# Mutating a minibinder against a Phycisphaerae acylphosphatase

The target is acylphosphatase from Phycisphaerae.

Target sequence: MSSGKVRRSTSFHGRVQGVGFRATVQSIARMHRVSGWVRNEADGSVRCIAEGIGTDLDAFHDAILVRMDAFVTSYRSSESEASDEYRAFVIRD

Starting binder sequence: MSKEELIKELIEIFNKEGKELEKEIGQRVEAEPKVIVKDGEINAFFSLYLFNDKKPDKPLRHTFGFSARDLTKEEFKKELKEFIEEIRELAKQ

Co-folded model of the target and the binder:
């Protein structure tokens, strides 16, 4: 069962579109036990939905922030119960 | 006002808003403000942990963070208001 899993919705702000951000997130996701998606938003931000165990999600997000330090000026994240609807981590449009 | 004095005031505002949210939603809320200074840059992270009475060891974490070079009290209050409203909406689910 996935009793330890959560859903984390994160918005990244800064110079985050047009810099390979989504591809970087997907590449990082392959090295962590997370599923979900990442997408550019109309307001210039990048939205990421990820599900996994909290520690896996923390490692995933920490890797993103480390890799993209020069580009991210702020972020916001919220957790909720995992939906278990995702089988992989994909880029969305 | 110095950066240190501003950040101290923002932490006080954040902690107060966490207590008010706790009263409003009827769930235990724990506030965790964190500030990291690296290479002259200030990064501030403001987390609220929401506890389910039936699962007190597995709180849901909600965070917003800044690279806070130009952060003002007014910008912080605006972001905090939106952050709190988003959590309030999630708590209804």
């Amino acid at each position: 069962m996935s009793s330890g899993k959560v859903r984390r919705s994160t918005s990244f702000h800064g110079r985050v579109q047009g810099v390979g951000f989504r591809a970087t997130v997907q590449s990082i996701a392959r090295m962590h036990r997370v599923s979900g998606w990442v997408r550019n938003e109309a307001d210039g931000s990048v939205r990421c939905i990820a599900e996994g165990i909290g520690t896996d999600l923390d490692a995933f997000h920490d890797a993103i922030l480390v890799r993209m330090d020069a580009f991210v000026t702020s972020y916001r994240s919220s957790e909720s119960e995992a939906s278990d609807e995702y089988r992989a981590f994909v880029i969305r449009d | 006002m110095s950066k240190e004095e501003l950040i101290k005031e923002l932490i006080e505002i954040f902690n107060k808003e966490g207590k008010e949210l706790e009263k409003e939603i009827g769930q235990r809320v724990e506030a965790e403000p964190k500030v990291i200074v690296k290479d002259g840059e200030i990064n501030a992270f403001f987390s609220l942990y929401l506890f389910n009475d039936k699962k007190p060891d597995k709180p849901l974490r909600h965070t917003f963070g800044f690279s806070a070079r130009d952060l003002t009290k007014e910008e912080f209050k605006k972001e905090l208001k939106e952050f709190i409203e988003e959590i309030r909406e999630l708590a209804k689910q």

All structures and effects on binding described here are computer predictions, and none comes from a lab measurement.

## The binder's sheet and its third strand

The first step changes F to Y at position 45 and T to S at position 63, and the pair ranks better than the starting binder. On the binder's second strand, F45 rests against target Y75, while Y45 also reaches target L65 in a helix. On the third strand, S63 gives up the threonine's packing against Y75 but keeps the backbone hydrogen bonding to target S77. The wider reach of the tyrosine may help, though neither mutation is tested alone. Both enter the working design.

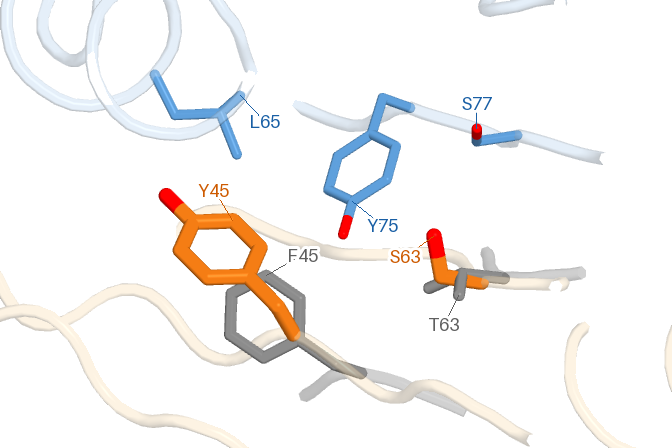
F to Y at 45 and T to S at 63 with target L65, Y75 and S77, showing old side chains in gray, new ones in orange and target residues in blue. These views use one predicted model apiece and draw its polar contacts as dashes; the text counts only contacts that most of the models share.

Next comes R to A at position 61, which ranks far better and is carried forward. This third-strand arginine forms a salt bridge with target D58, but also sits near the like charge of target R8. Alanine drops both interactions and keeps the backbone pairing with target E79. Elsewhere, binder K34, K38 and N43 gain contacts with target D62, R67 and D69, respectively. Relief of repulsion could contribute, as could the closer engagement of that helix, but the contacts do not single out a cause.

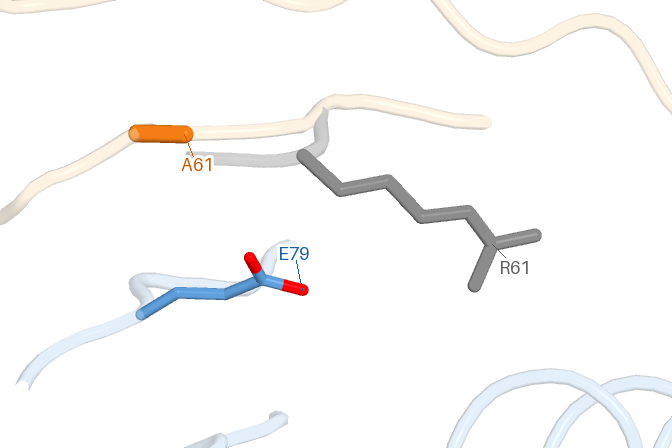
R to A at 61 beside target E79, with the old binder overlaid on the new pose.

With L to Q at position 60, the result ranks far worse, so the working design keeps its leucine. L60, on the third strand, pairs its backbone with target E79 and lies against E79 and S80. The glutamine variant cannot be placed on the target with any confidence, which leaves no reliable new contacts to explain the drop.

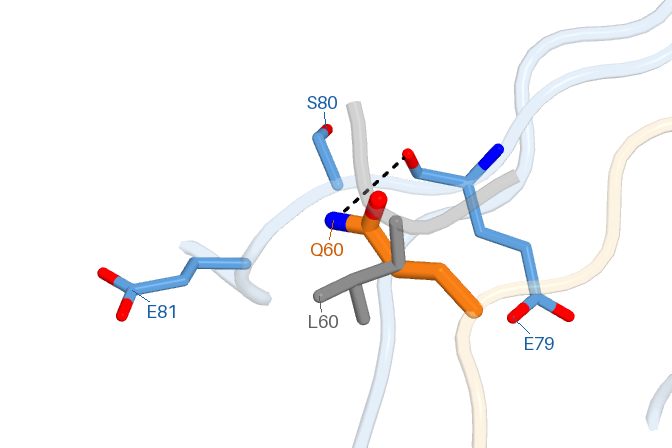
L to Q at 60, shown with target E79, S80 and E81.

Changing A to H at position 61 leaves the ranking about the same. Histidine retains the backbone pairing with target E79 and adds side-chain packing against it, while binder N43 loses its hydrogen bond to target D69. There is apparently room for a larger residue here, with no net reward for filling it. A61 stays.

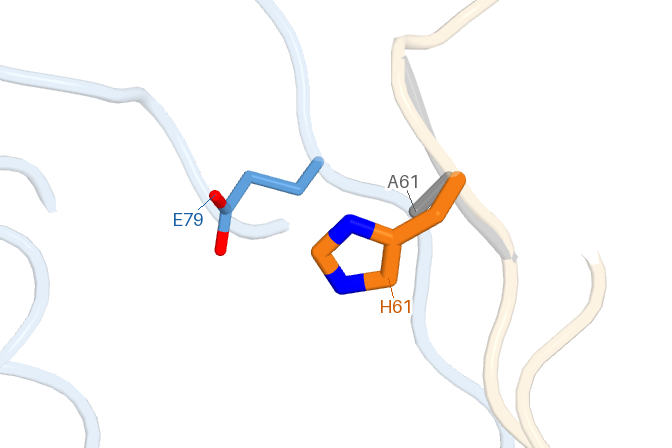
A to H at 61 next to target E79.

The following step, H to F at position 62, ranks far worse and is dropped. Binder H62, also on the third strand, only grazes target S77 and S78. Phenylalanine packs against S78, but the binder shifts: its K34 loses the salt bridge and packing with target D62, and its I36 leaves target V66. New salt bridges from the binder's second helix to target R76 do not make up the difference. A wholly nonpolar ring may suit this serine-lined spot poorly.

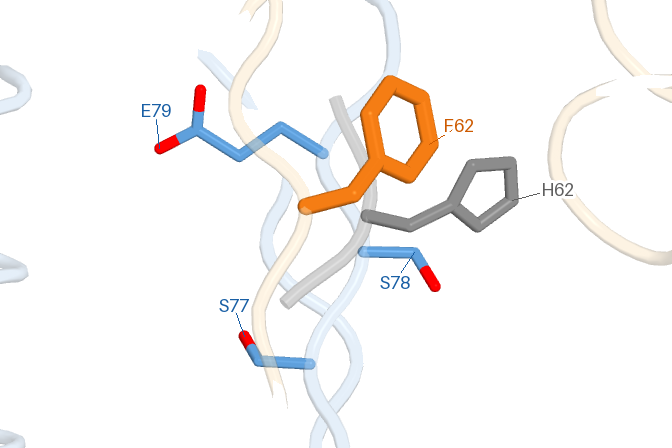
H to F at 62 with target S77, S78 and E79.

Trying L to K at position 60 gives a design that ranks about level with the working one. Lysine preserves the backbone pairing with target E79 and trades packing on E79 and S80 for packing and a salt bridge with target E81. A positive charge is a natural partner for these glutamates, but exposed salt bridges often yield little because water solvates the separate charges well. The mutation is not kept.

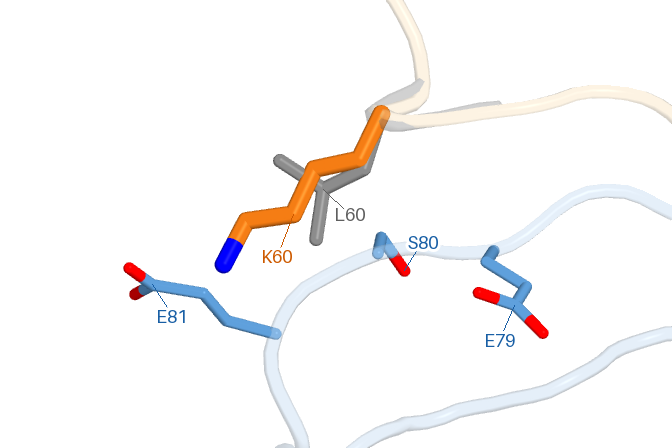
L to K at 60 alongside target E79, S80 and E81.

Putting in an aromatic residue, L to Y at position 60, also ranks about the same. Tyrosine keeps the leucine's contacts and extends across target E81. Since leucine, lysine and tyrosine all serve, the position seems to need neither a particular shape nor a purely hydrophobic side chain, and the glutamine result remains unexplained. L60 is retained.

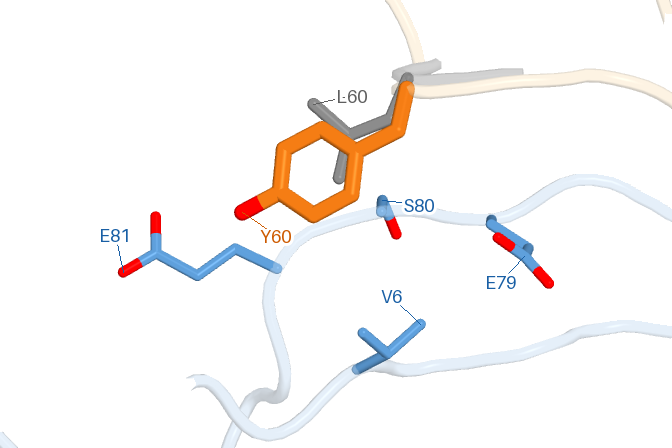
L to Y at 60 among target V6, E79, S80 and E81.

## The target's helix and the strand beside it

This step combines I to R at position 36 with G to A at position 65, and it ranks worse. On the binder's first strand, I36 covers the hydrophobic target residues L65 and V66, and arginine exchanges that packing for a salt bridge with target D62. On the third strand, A65 keeps the glycine's backbone pairing with target Y75 and brings a methyl group against that residue. Binder Y45 also loses touch with target V72. Lost hydrophobic cover, crowding at Y75 or both could be responsible, and neither mutation is kept.

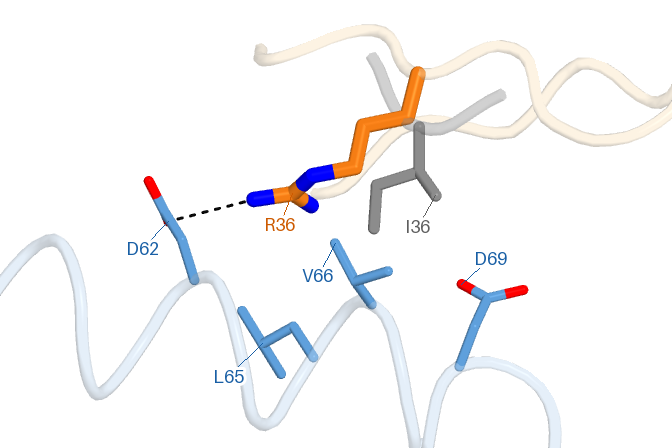
I to R at 36 with target D62, L65, V66 and D69.

On its own, G to S at position 65 ranks worse too. Serine keeps the backbone pairing and packs on target Y75, but binder S47 loses its hydrogen bond to that tyrosine. Binder Y45 gains a hydrogen bond to target D69 while coming off V72, and binder F66 comes off target S74. It looks as though even a small side chain here disturbs the fit of its neighbors. The glycine stays.

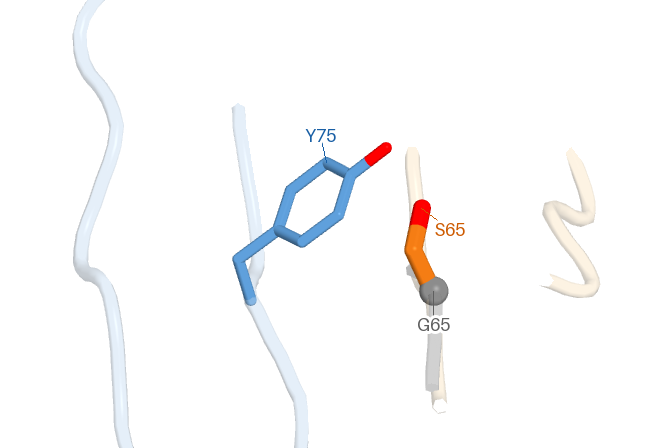
G to S at 65 against target Y75.

Mutating P to R at position 59 together with R to V at position 69 produces a design that ranks far worse. These residues sit in loops at either end of the binder's third strand. P59 packs against target S78, whereas R59 only brushes target E79, S80 and E81. Binder R69 forms a salt bridge with target D69 and packs on target A70, while the short, uncharged valine finds no lasting contact. Both ends of the strand thus lose their hold, and proline's backbone rigidity goes as well. The cost cannot be divided between the mutations, and both are discarded.

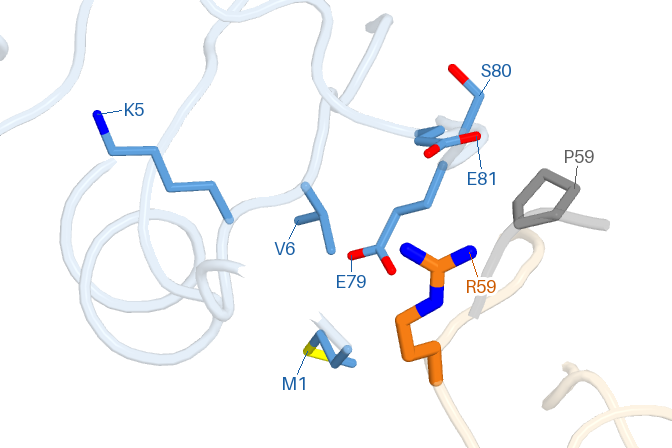
P to R at 59 with target M1, K5, V6, E79, S80 and E81, the old binder being superposed on the new pose.

After K to N at position 34, the ranking is essentially unchanged. The first-strand lysine packs against target D62 and forms a salt bridge with it, while the shorter, neutral asparagine has no consistent partner. The polar network rearranges, with binder K38 now bridging to target D69 and binder Y45 hydrogen bonding to target D62, though Y45 and N43 lose other hydrogen bonds. The K34 salt bridge appears replaceable, but with no gain the working design keeps it.

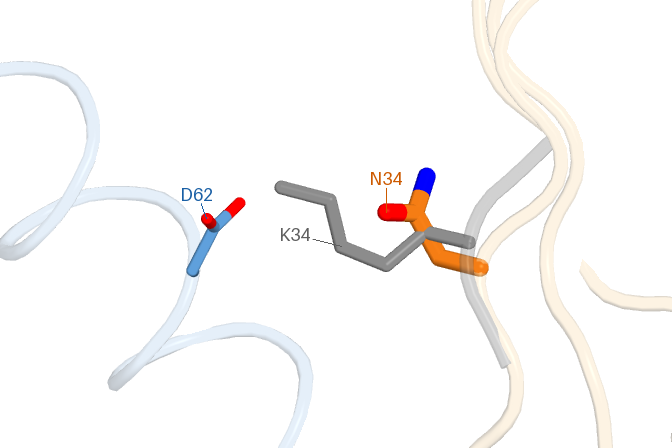
K to N at 34 near target D62.

## The middle of the paired strands

A change of F to T at position 66 ranks about the same as the working design. This third-strand phenylalanine lies against target S74, and threonine instead hydrogen bonds to the backbone of target T73. Some packing is lost elsewhere, between binder Y45 and target V72 and between binder F83 and target R76. A small polar residue that favors strands seems an even trade for the ring here. F66 remains.

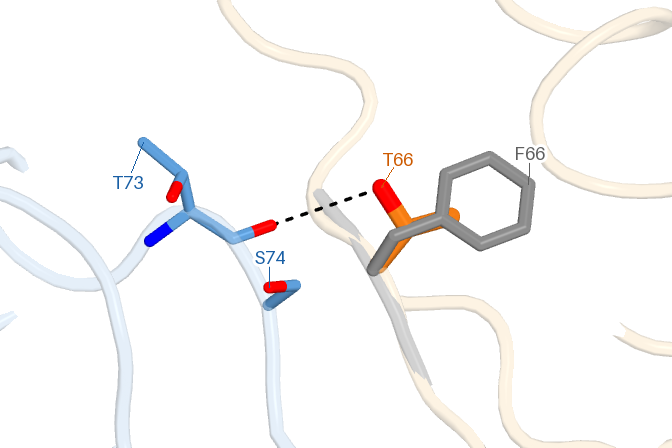
F to T at 66 with target T73 and S74.

With G to Y at position 65, the design ranks far worse and is set aside. The new ring packs against target Y75 and the backbone pairing survives. However, binder K34 loses its packing on target D62, N43 its hydrogen bond to target D69, and Y45 its packing on target V72. As with serine, a local contact comes with losses nearby, and the greater bulk plausibly explains the greater penalty.

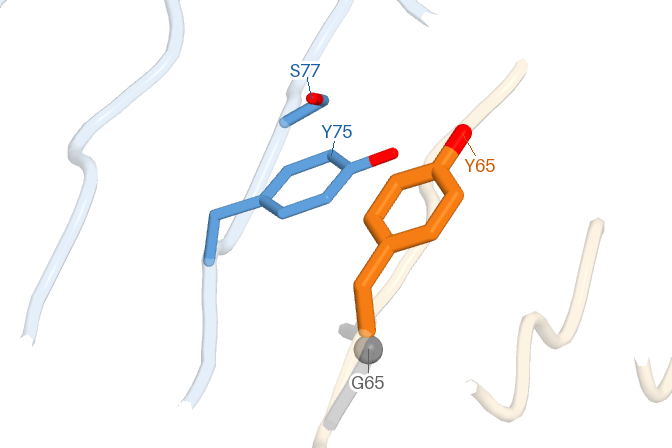
G to Y at 65, drawn with target Y75 and S77.

The step from F to V at position 64 ranks better, and valine joins the working design. Both residues pack against target R76 from the third strand. The new contact is elsewhere, as F83 on the binder's second helix now reaches target S74. Valine is smaller and favors strand conformations, so it may support the paired strand while letting its neighbors settle closer, though the contacts change too little to establish that.

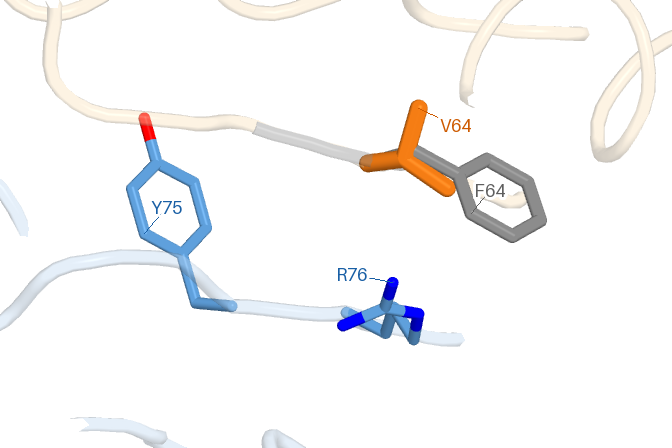
F to V at 64 beside target Y75 and R76.

Restoring the original residue, A to R at position 61, now ranks about the same. Arginine again sits near target R8 and bridges to target D58, and this time it also forms a salt bridge with target E79. Binder K55 and H62 regain polar contacts with target E81 and S78, while binder L60 loses its backbone pairing with target E79. The large earlier gain from alanine therefore cannot reflect a fixed penalty for being near R8. The effect seems to depend on the surroundings, which now include V64. Alanine is kept.

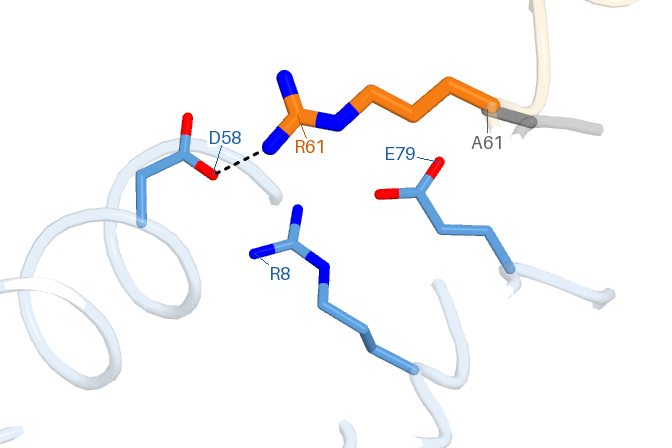
A to R at 61 with target R8, D58 and E79.

## Around the paired strands

In the binder's second helix, F to L at position 83 ranks neither better nor worse. F83 packs on target S74 and R76, while leucine makes no persistent contact with the target. Binder E86 picks up packing on R76, and binder Y45 a hydrogen bond to target D69. The ring's contacts appear dispensable, which also makes them a doubtful explanation for the gain from V64. F83 stays in place.

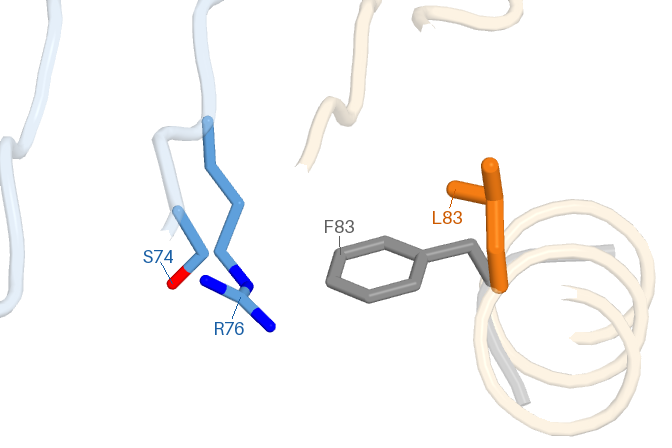
F to L at 83 with target S74 and R76.

Shortening I to V at position 36 leaves the design ranked about where it was. Isoleucine covers target L65 and V66, whereas valine touches V66 and D69. Binder K38 loses its hydrogen bond to the backbone of target V66, and Y45 gains one to target D69. Unlike arginine, valine keeps a branched hydrophobic group on the helix, which may be all this spot needs. The working design retains I36.

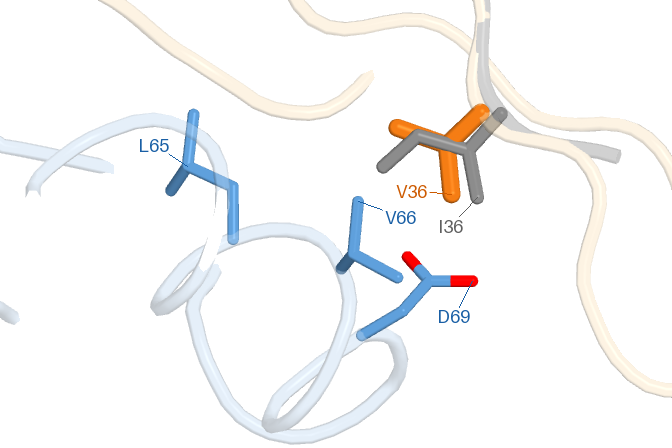
I to V at 36 against target L65, V66 and D69.

Swapping N to Y at position 43 also makes no real difference to the ranking. The second-strand asparagine hydrogen bonds to target D69, and tyrosine replaces that with packing on target V66 and D69. Binder Y45 gains hydrogen bonds to the helix, while K38 loses its own and I36 moves from target L65 to D62. These exchanges seem to cancel, and N43 is kept.

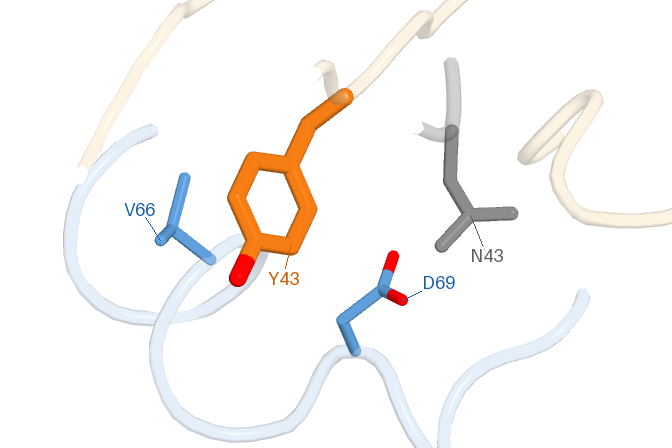
N to Y at 43 with target V66 and D69.

Changing G to I at position 65 ranks far worse, and the glycine is retained. Isoleucine loses the backbone pairing with target Y75 and only skims target T73 and S74. The binder shifts, gaining salt bridges from its second helix to target R76 while its I36, K38 and N43 lose contacts with the target's helix. Isoleucine normally suits a strand, so the likely problem is a lack of room for its branched side chain.

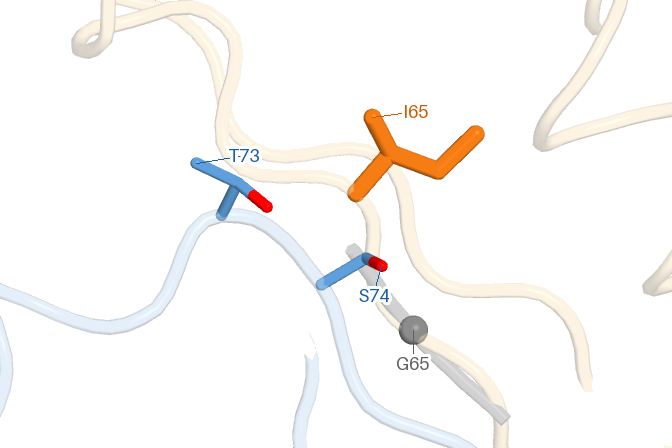
G to I at 65 with target T73 and S74, the old binder being overlaid on the new pose.

## What this target wants from a binder

The best design overall carries F to Y at position 45, R to A at position 61, T to S at position 63 and F to V at position 64. It ranks far better than the start, and its interface is predicted with confidence.

Final binder sequence: MSKEELIKELIEIFNKEGKELEKEIGQRVEAEPKVIVKDGEINAYFSLYLFNDKKPDKPLAHSVGFSARDLTKEEFKKELKEFIEEIRELAKQ

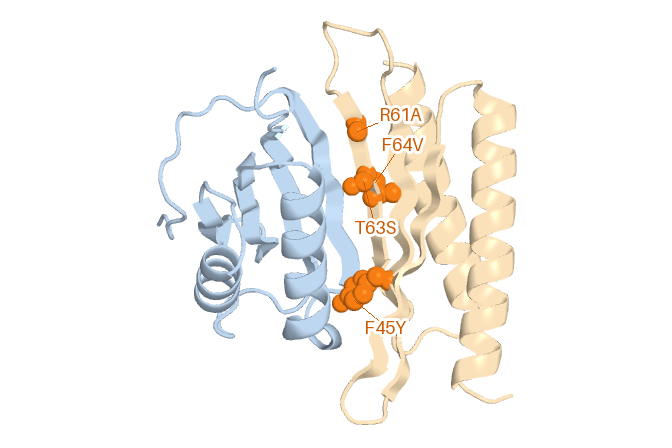
The whole final complex, with the target in pale blue, the binder in pale orange and the side chains that differ from the start as orange spheres.

The predictions favor a binder that pairs a strand with the target's stretch from T73 to E79, using the backbones of binder positions 60, 61, 63, 65 and 67. The clearest side-chain preference is glycine at 65, opposite target Y75, since every replacement tried ranks worse, and the bulky ones far worse. Valine is preferred to phenylalanine at 64, against target R76. Alanine is a sound choice at 61, although histidine, and arginine alongside V64, do about as well.

Against the target's helix, the favored arrangement has a branched hydrophobic residue at binder position 36 near target V66, and tyrosine at 45 spanning target L65, D69, V72 and Y75. The support for Y45 is shared with S63. Binder P59 and R69, at the ends of the paired strand, are worth keeping because replacing them together is costly.

Binder positions 34, 43, 66 and 83 tolerate the alternatives tried, and 60 accepts leucine, lysine or tyrosine. The predictions argue against glutamine at 60, phenylalanine at 62 and any added bulk at 65. An extra salt bridge or packing contact is no guarantee of stronger predicted binding, especially when it comes at the expense of the fit against the target's helix.